# Nanobody variants against an HPr domain-containing protein

The binder, a 117-residue nanobody, covered a largely helical surface of its target, an HPr domain-containing protein. This surface mixed nonpolar side chains with a few polar and charged ones and was bordered by strand and loop residues.

Target sequence: MKTVQISLNSIDKVKSFVNAISQFEFDFDLISGRYVIDAKSIMGIFSLDLSKPIDLAIHAESEVDEIMEALKPYLV

Starting binder sequence: EVQLVESGGGLVQPGRSLTLSCAASGFTVRLAAMGWYRQAPGKQRELVAAINGDMPMTADSVKGRFTISRDNAKNSIYLQMNSLRPEDTALYYCAAIPREDPSRQYWGQGTQVTVSS

In silico complex, binder last:
């Protein structure tokens, strides 16, 4: 499991982020305080406080370089 | 039981304005992430505006023209649509994720907006 910090402070970032991670079969979770949300759920993401960076937990055993490249636009 | 009922759609000329309403029952809109989606013929449903807490957001494609708002006393959300264009023609849906179950998303039936001469 790898954790990175991302910024999703607009609808367009959320849409593109979900599209990007949905191409991978691994699980991704967004963590904000005590909340853990499926990162592939667009409206679930909007239930979090998006005014600040959010932790993304990446449950991938392979394709890590591809995943990190896809995440570059959102990394903090 | 959760219900979302949209209203305010219609046929309007380009450049005009419409206000869509979404009345919610079965949960409190103040405690939910709420949004407006639209689906044009032959296209995928897309989120155009969302509000959670005091943080409204709009998609870049409608930024400056559409505004989402919430009235907690009426348990409703609204979409003010200004400077309407033919490409805004779509079925507009209200959507909600109540705070108590973020894995469950609810939809209204939709209200049609047609922008044409």
């Amino acid at each position: 499991m790898k954790t990175v910090q991302i910024s999703l402070n607009s609808i367009d970032k959320v849409k593109s982020f979900v599209n990007a991670i949905s191409q991978f079969e691994f699980d991704f979770d967004l963590i904000s305080g005590r909340y853990v949300i499926d990162a592939k759920s667009i409206m679930g993401i909007f239930s979090l406080d998006l005014s600040k960076p959010i932790d993304l937990a990446i449950h991938a055993e392979s394709e890590v370089d591809e995943i990190m490249e896809a995440l570059k636009p959102y990394l903090v | 039981e959760v219900q979302l009922v949209e209203s305010g759609g219609g046929l309007v000329q380009p450049g005009r304005s419409l206000t869509l309403s979404c009345a919610a029952s079965g949960f409190t809109v103040r405690l939910a992430a709420m949004g407006w989606y639209r689906q044009a013929p032959g296209k995928q449903r897309e989120l155009v505006a969302a509000i959670n807490g005091d943080m409204p957001m709009t998609a870049d494609s409608v930024k400056g023209r559409f505004t989402i708002s919430r009235d907690n006393a009426k348990n409703s959300i609204y979409l003010q649509m200004n400077s309407l264009r033919p490409e805004d023609t779509a079925l507009y849906y209200c959507a909600a994720i109540p705070r108590e179950d973020p894995s469950r998303q609810y939809w209204g039936q939709g209200t049609q907006v047609t922008v044409s001469s």

Residues are numbered sequentially along each chain, not by an antibody scheme. All structures and outcomes below were computed, and none was verified by measurement. Each mutation was made on the running best, initially the starting design.

## 1. Leucine in place of Ala50

Given leucine in place of Ala50 in CDR2, the model expected diminished binding. Alanine had rested against target Phe46, whereas the variant could not be placed reliably on the target. There was probably too little room for leucine, and alanine was kept.

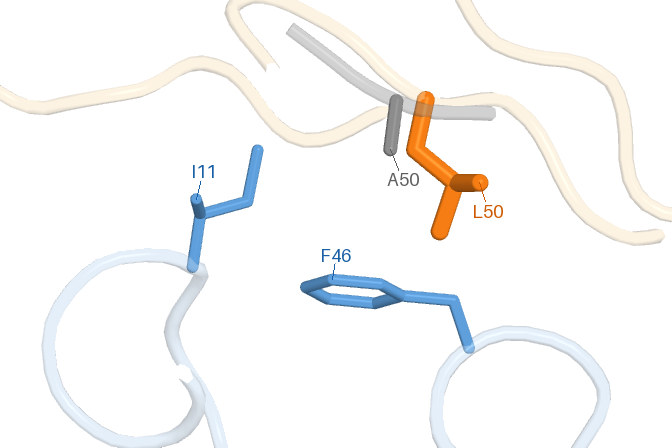
Leucine (orange) in place of Ala50 (gray), with target Ile11 and Phe46 (blue). Here and below, any dashes link polar atoms that lie close in one sampled model; a bond that most other predictions lack is treated as absent in the text.

## 2. Leucine in place of Thr58

Carrying leucine in place of Thr58 in CDR2, the nanobody was predicted to bind about as well as the running best. Both residues only grazed target Ile11 and Asp12, which suggested that a more nonpolar side chain had little to bury here. Threonine was kept.

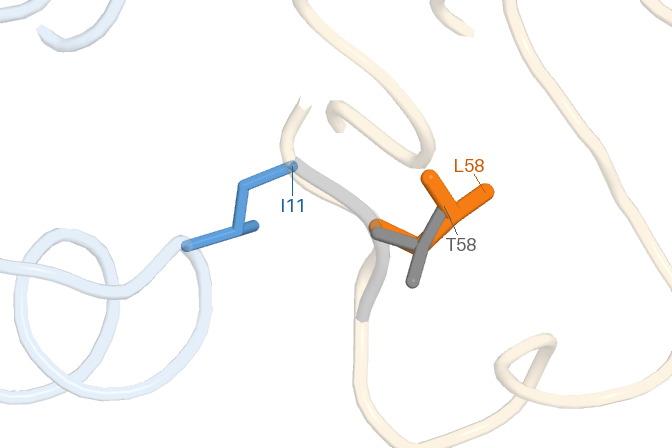
Leucine in place of Thr58, with target Ile11.

## 3. Isoleucine in place of Pro56

The variant with isoleucine in place of Pro56 in CDR2 was compared with the running best, and its predicted binding was better. Proline had made no lasting target contact, and isoleucine only brushed target Ile11 and Phe46, but the binder shifted as a whole. Binder Met55 gained contact with both residues, while framework Leu47 left them for target Ile42 and lost its backbone hydrogen bond to target Lys15.

Removing proline's backbone constraint may have let the loop settle differently. The mutation was carried forward.

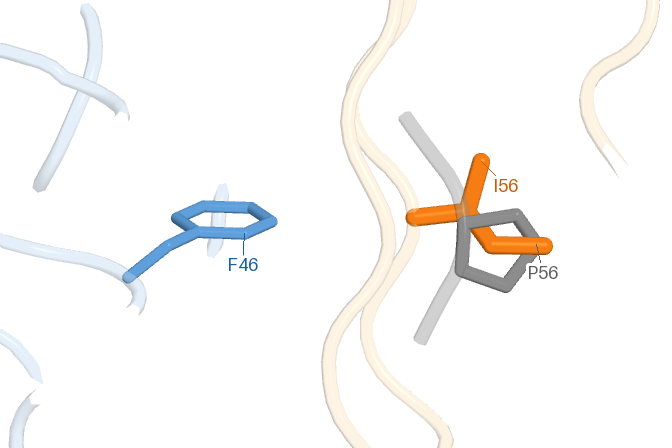
Isoleucine in place of Pro56, with target Phe46 and the old binder superimposed on the new pose.

## 4. Arginine in place of Ala50

With arginine in place of Ala50, predicted binding weakened sharply. Alanine had lain against target Phe46, and no dependable bound arrangement emerged for the variant. A long, charged side chain presumably suited neither the space nor its nonpolar character.

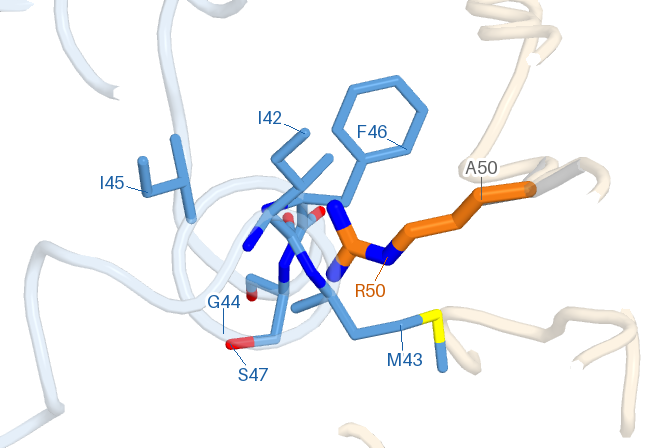
Arginine in place of Ala50, overlaid on the earlier design's pose, with target Ile42 through Ser47.

## 5. Lysine in place of Gly35

Judged against the running best, lysine in place of Gly35 in CDR1 conferred greatly diminished binding in the model. Glycine had made only glancing contact with target Met43, and the variant's position on the target was uncertain. The lack of a side chain may have left space that the methionine needed.

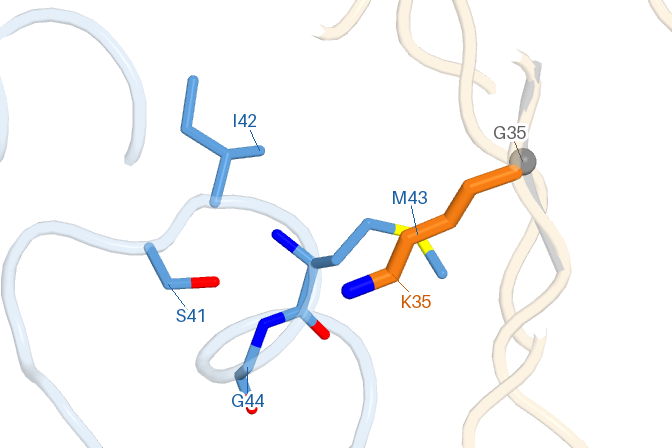
Lysine in place of Gly35, overlaid on the earlier design's pose, with target Ser41 through Gly44.

## 6. Valine in place of Met55

Valine in place of Met55 in CDR2 was predicted to disfavor complex formation. Valine still met target Ile11 and Phe46 but, being shorter, apparently could not reach target Leu50. Binder Ala33 also lost target Phe46. New contacts from binder Asn52 to target Phe46 and binder Met57 to target Ile42 evidently did not compensate, and methionine stayed.

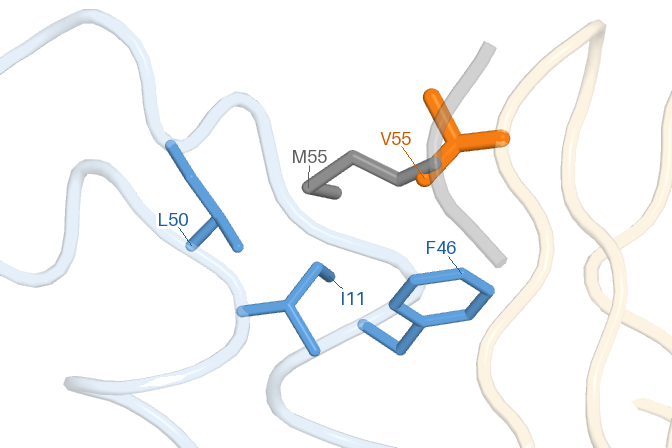
Valine in place of Met55, with target Ile11, Phe46 and Leu50.

## 7. Leucine in place of Pro102

Given leucine in place of Pro102 in CDR3, the model expected improved binding. Both residues lay against target Tyr35, and binder Glu100 lost a backbone hydrogen bond to that tyrosine. Leucine may have covered the aromatic ring better, although the contacts alone did not explain the gain. The mutation was carried forward.

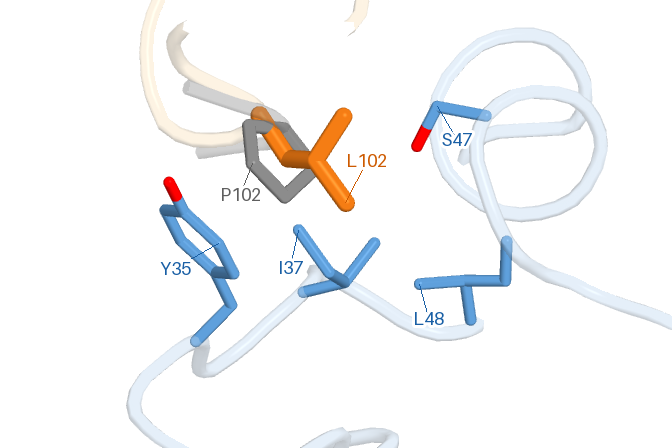
Leucine in place of Pro102, with target Tyr35, Ile37, Ser47 and Leu48.

## 8. Lysine in place of Asn52

Carrying lysine in place of Asn52 in CDR2, the nanobody was predicted to be a stronger binder than the running best. In that design, asparagine had hydrogen-bonded to the backbone of target Phe46. Lysine bonded to the backbones of both Phe46 and Ser47 and also packed against Phe46, consistent with an amino group reaching carbonyl oxygens from a long hydrocarbon stem.

Binder Leu102 gained contact with target Ser47, while binder Leu47 lost target Met43 and binder Thr58 lost a backbone hydrogen bond to target Lys15. The mutation was carried forward.

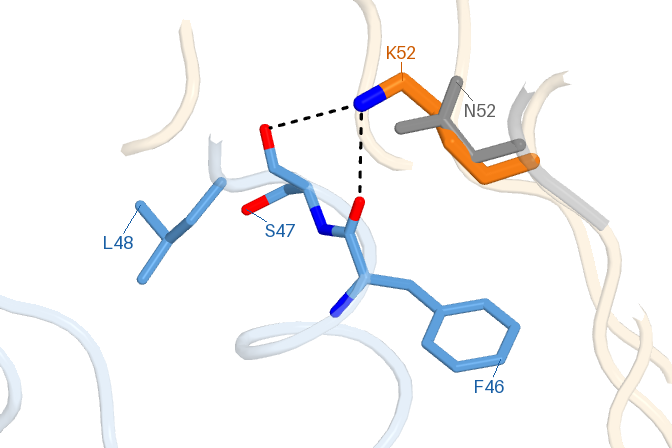
Lysine in place of Asn52, with target Phe46, Ser47 and Leu48.

## 9. Methionine in place of Lys52

The variant with methionine in place of Lys52 was set against the running best, and its computed binding was worse. Methionine preserved the packing against target Phe46 but made neither backbone hydrogen bond, suggesting that length without a donor group was insufficient. Lysine was kept.

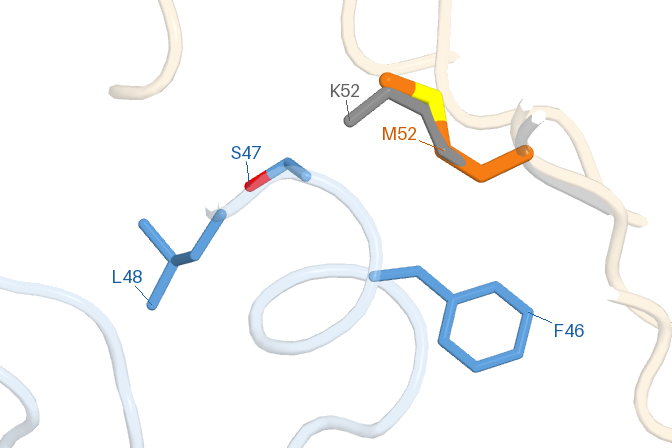
Methionine in place of Lys52, with target Phe46, Ser47 and Leu48.

## 10. Glutamate in place of Asp101

With glutamate in place of Asp101 in CDR3, modelled binding weakened. Aspartate had lightly touched target Tyr35, whereas glutamate, equally charged but longer, made no persistent target contact. So small a change did not clearly account for the result. Aspartate was kept.

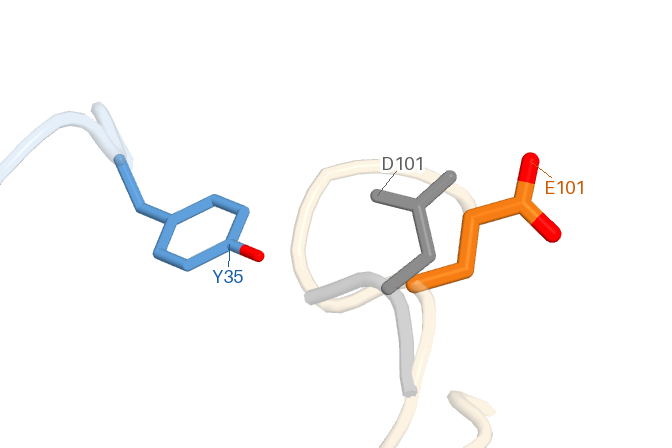
Glutamate in place of Asp101, with target Tyr35.

## 11. Histidine in place of Lys52

Relative to the running best, histidine in place of Lys52 conferred diminished predicted binding. Histidine sat against target Phe46 and Ser47 and kept the hydrogen bond to the Phe46 backbone, but lost that to Ser47, perhaps for lack of reach. Binder Met57 and Leu102 parted from target Ile42 and Ser47, respectively, although binder Leu47 regained target Met43. Lysine stayed.

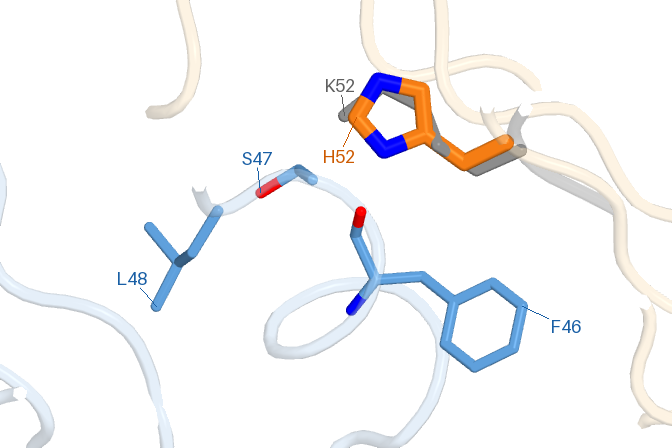
Histidine in place of Lys52, with target Phe46, Ser47 and Leu48.

## 12. Arginine in place of Met55

Arginine in place of Met55 was predicted to strongly disfavor complex formation. Methionine had contacted target Phe46 and Leu50. Arginine exchanged Leu50 for target Ile11 and hydrogen-bonded to the Phe46 backbone, while binder Lys52 lost its own bond there.

Binder Leu47 and Thr58 recovered their contacts with target Met43 and Lys15, respectively. These were probably outweighed by competition between two positive side chains and, as with valine, the loss of target Leu50.

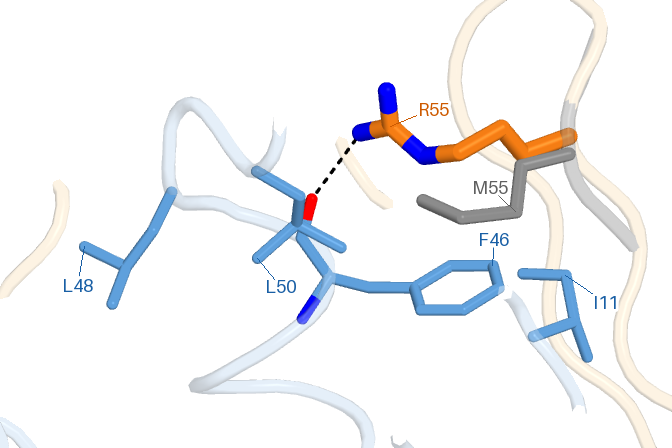
Arginine in place of Met55, with target Ile11, Phe46, Leu48 and Leu50.

## 13. Isoleucine in place of Ala95

Given isoleucine in place of Ala95 in CDR3, the model expected poorer binding. Alanine had scarcely reached target Met43. Isoleucine packed against it, as did binder Leu47, but binder Gln105 lost that contact. The added bulk may have disturbed an existing fit, and alanine was kept.

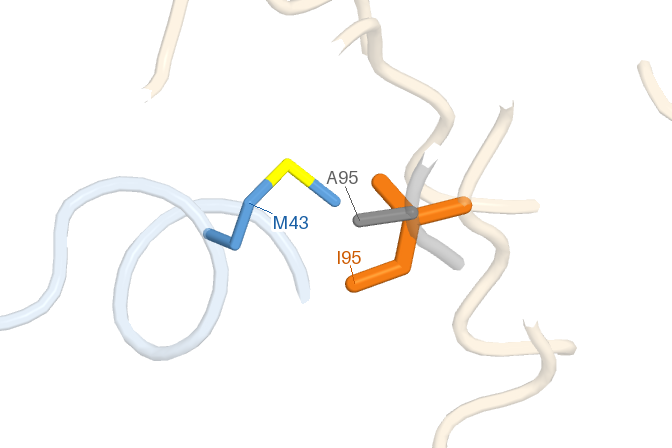
Isoleucine in place of Ala95, with target Met43.

## 14. Leucine in place of Lys52

Carrying leucine in place of Lys52, the nanobody was predicted to be a far weaker binder than the running best. Leucine touched target Phe46 and Ser47 but hydrogen-bonded to neither. Binder Ala33, Met55 and Leu102 also lost target Phe46, Leu50 and Ser47, respectively, although binder Thr58 regained its bond to target Lys15. This wider disruption might explain why branched leucine fared worse than flexible methionine.

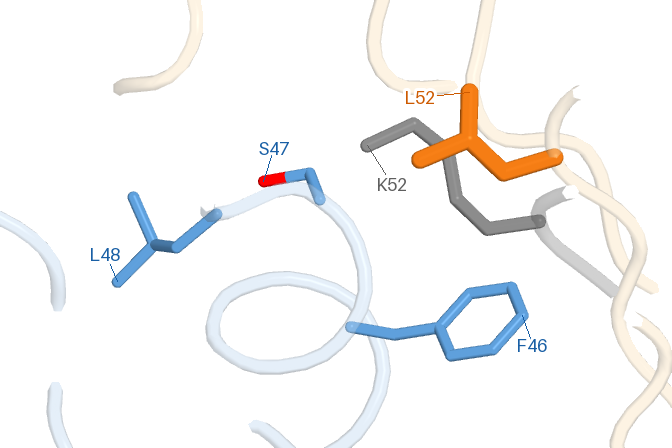
Leucine in place of Lys52, with target Phe46, Ser47 and Leu48.

## 15. Phenylalanine in place of Gly35

The variant with phenylalanine in place of Gly35 was assessed against the running best, and its predicted binding was much worse. Where glycine had just grazed target Met43, the ring pressed against Met43 and Phe46. Binder Trp107 also reached Met43 and binder Lys52 bonded to the target Leu48 backbone, while binder Ala33 lost target Ser47. Because lysine had also fared badly here, bulk was a likelier cause than charge.

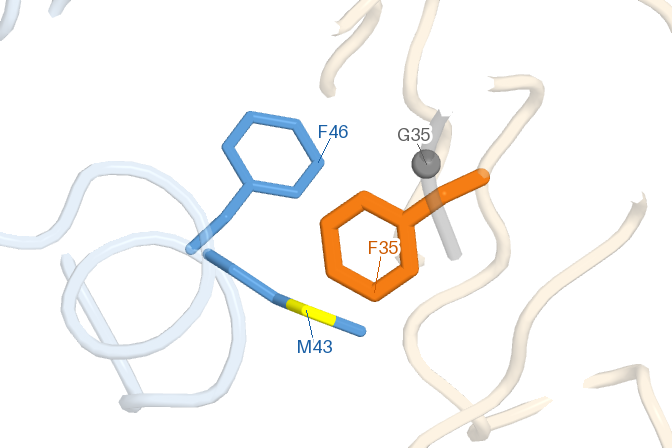
Phenylalanine in place of Gly35, with target Met43 and Phe46.

## 16. Methionine in place of Ala50

With methionine in place of Ala50, computed binding weakened. Methionine kept alanine's contact with target Phe46 and, along with binder Leu47, reached target Met43. However, binder Ala33 and Lys52 no longer packed against Phe46, and binder Met55 lost target Leu50. The larger residue seemed to displace its neighbors, and alanine was kept.

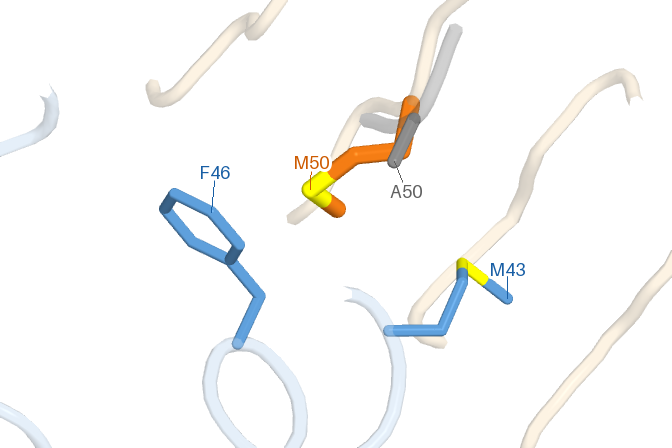
Methionine in place of Ala50, with target Met43 and Phe46.

## The final design and what the target wants

The best design overall came from trial 8 and carried isoleucine in place of Pro56, leucine in place of Pro102 and lysine in place of Asn52. Its predicted binding was far better than that of the starting design, and its interface was modelled with confidence.

Final binder sequence: EVQLVESGGGLVQPGRSLTLSCAASGFTVRLAAMGWYRQAPGKQRELVAAIKGDMIMTADSVKGRFTISRDNAKNSIYLQMNSLRPEDTALYYCAAIPREDLSRQYWGQGTQVTVSS

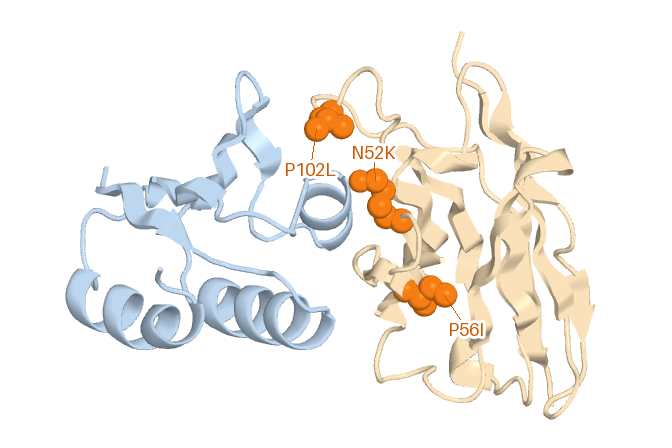
The whole final complex, with the target pale blue, the binder pale orange and side chains that differ from the start as orange spheres.

The predictions favored a binder that surrounded target Phe46 with small residues (Ala33, Ala50) and long, flexible ones (Lys52, Met55, Met57). Position 52 did best with a donor reaching the backbones of target Phe46 and Ser47, and position 55 with a nonpolar chain reaching target Leu50. Binder Tyr37, Ile97 and Gln105 covered target Met43, and binder Asp60 formed a salt bridge with target Lys15, although these positions were not varied. Aliphatic residues were preferred to proline at binder position 56, at the edge of the interface, and at 102, against target Tyr35.

The predictions disfavored added bulk at binder positions 35, 50 and 95, even where it created contacts. They also argued against nonpolar residues or histidine at 52, valine or arginine at 55, and a longer acidic side chain at 101.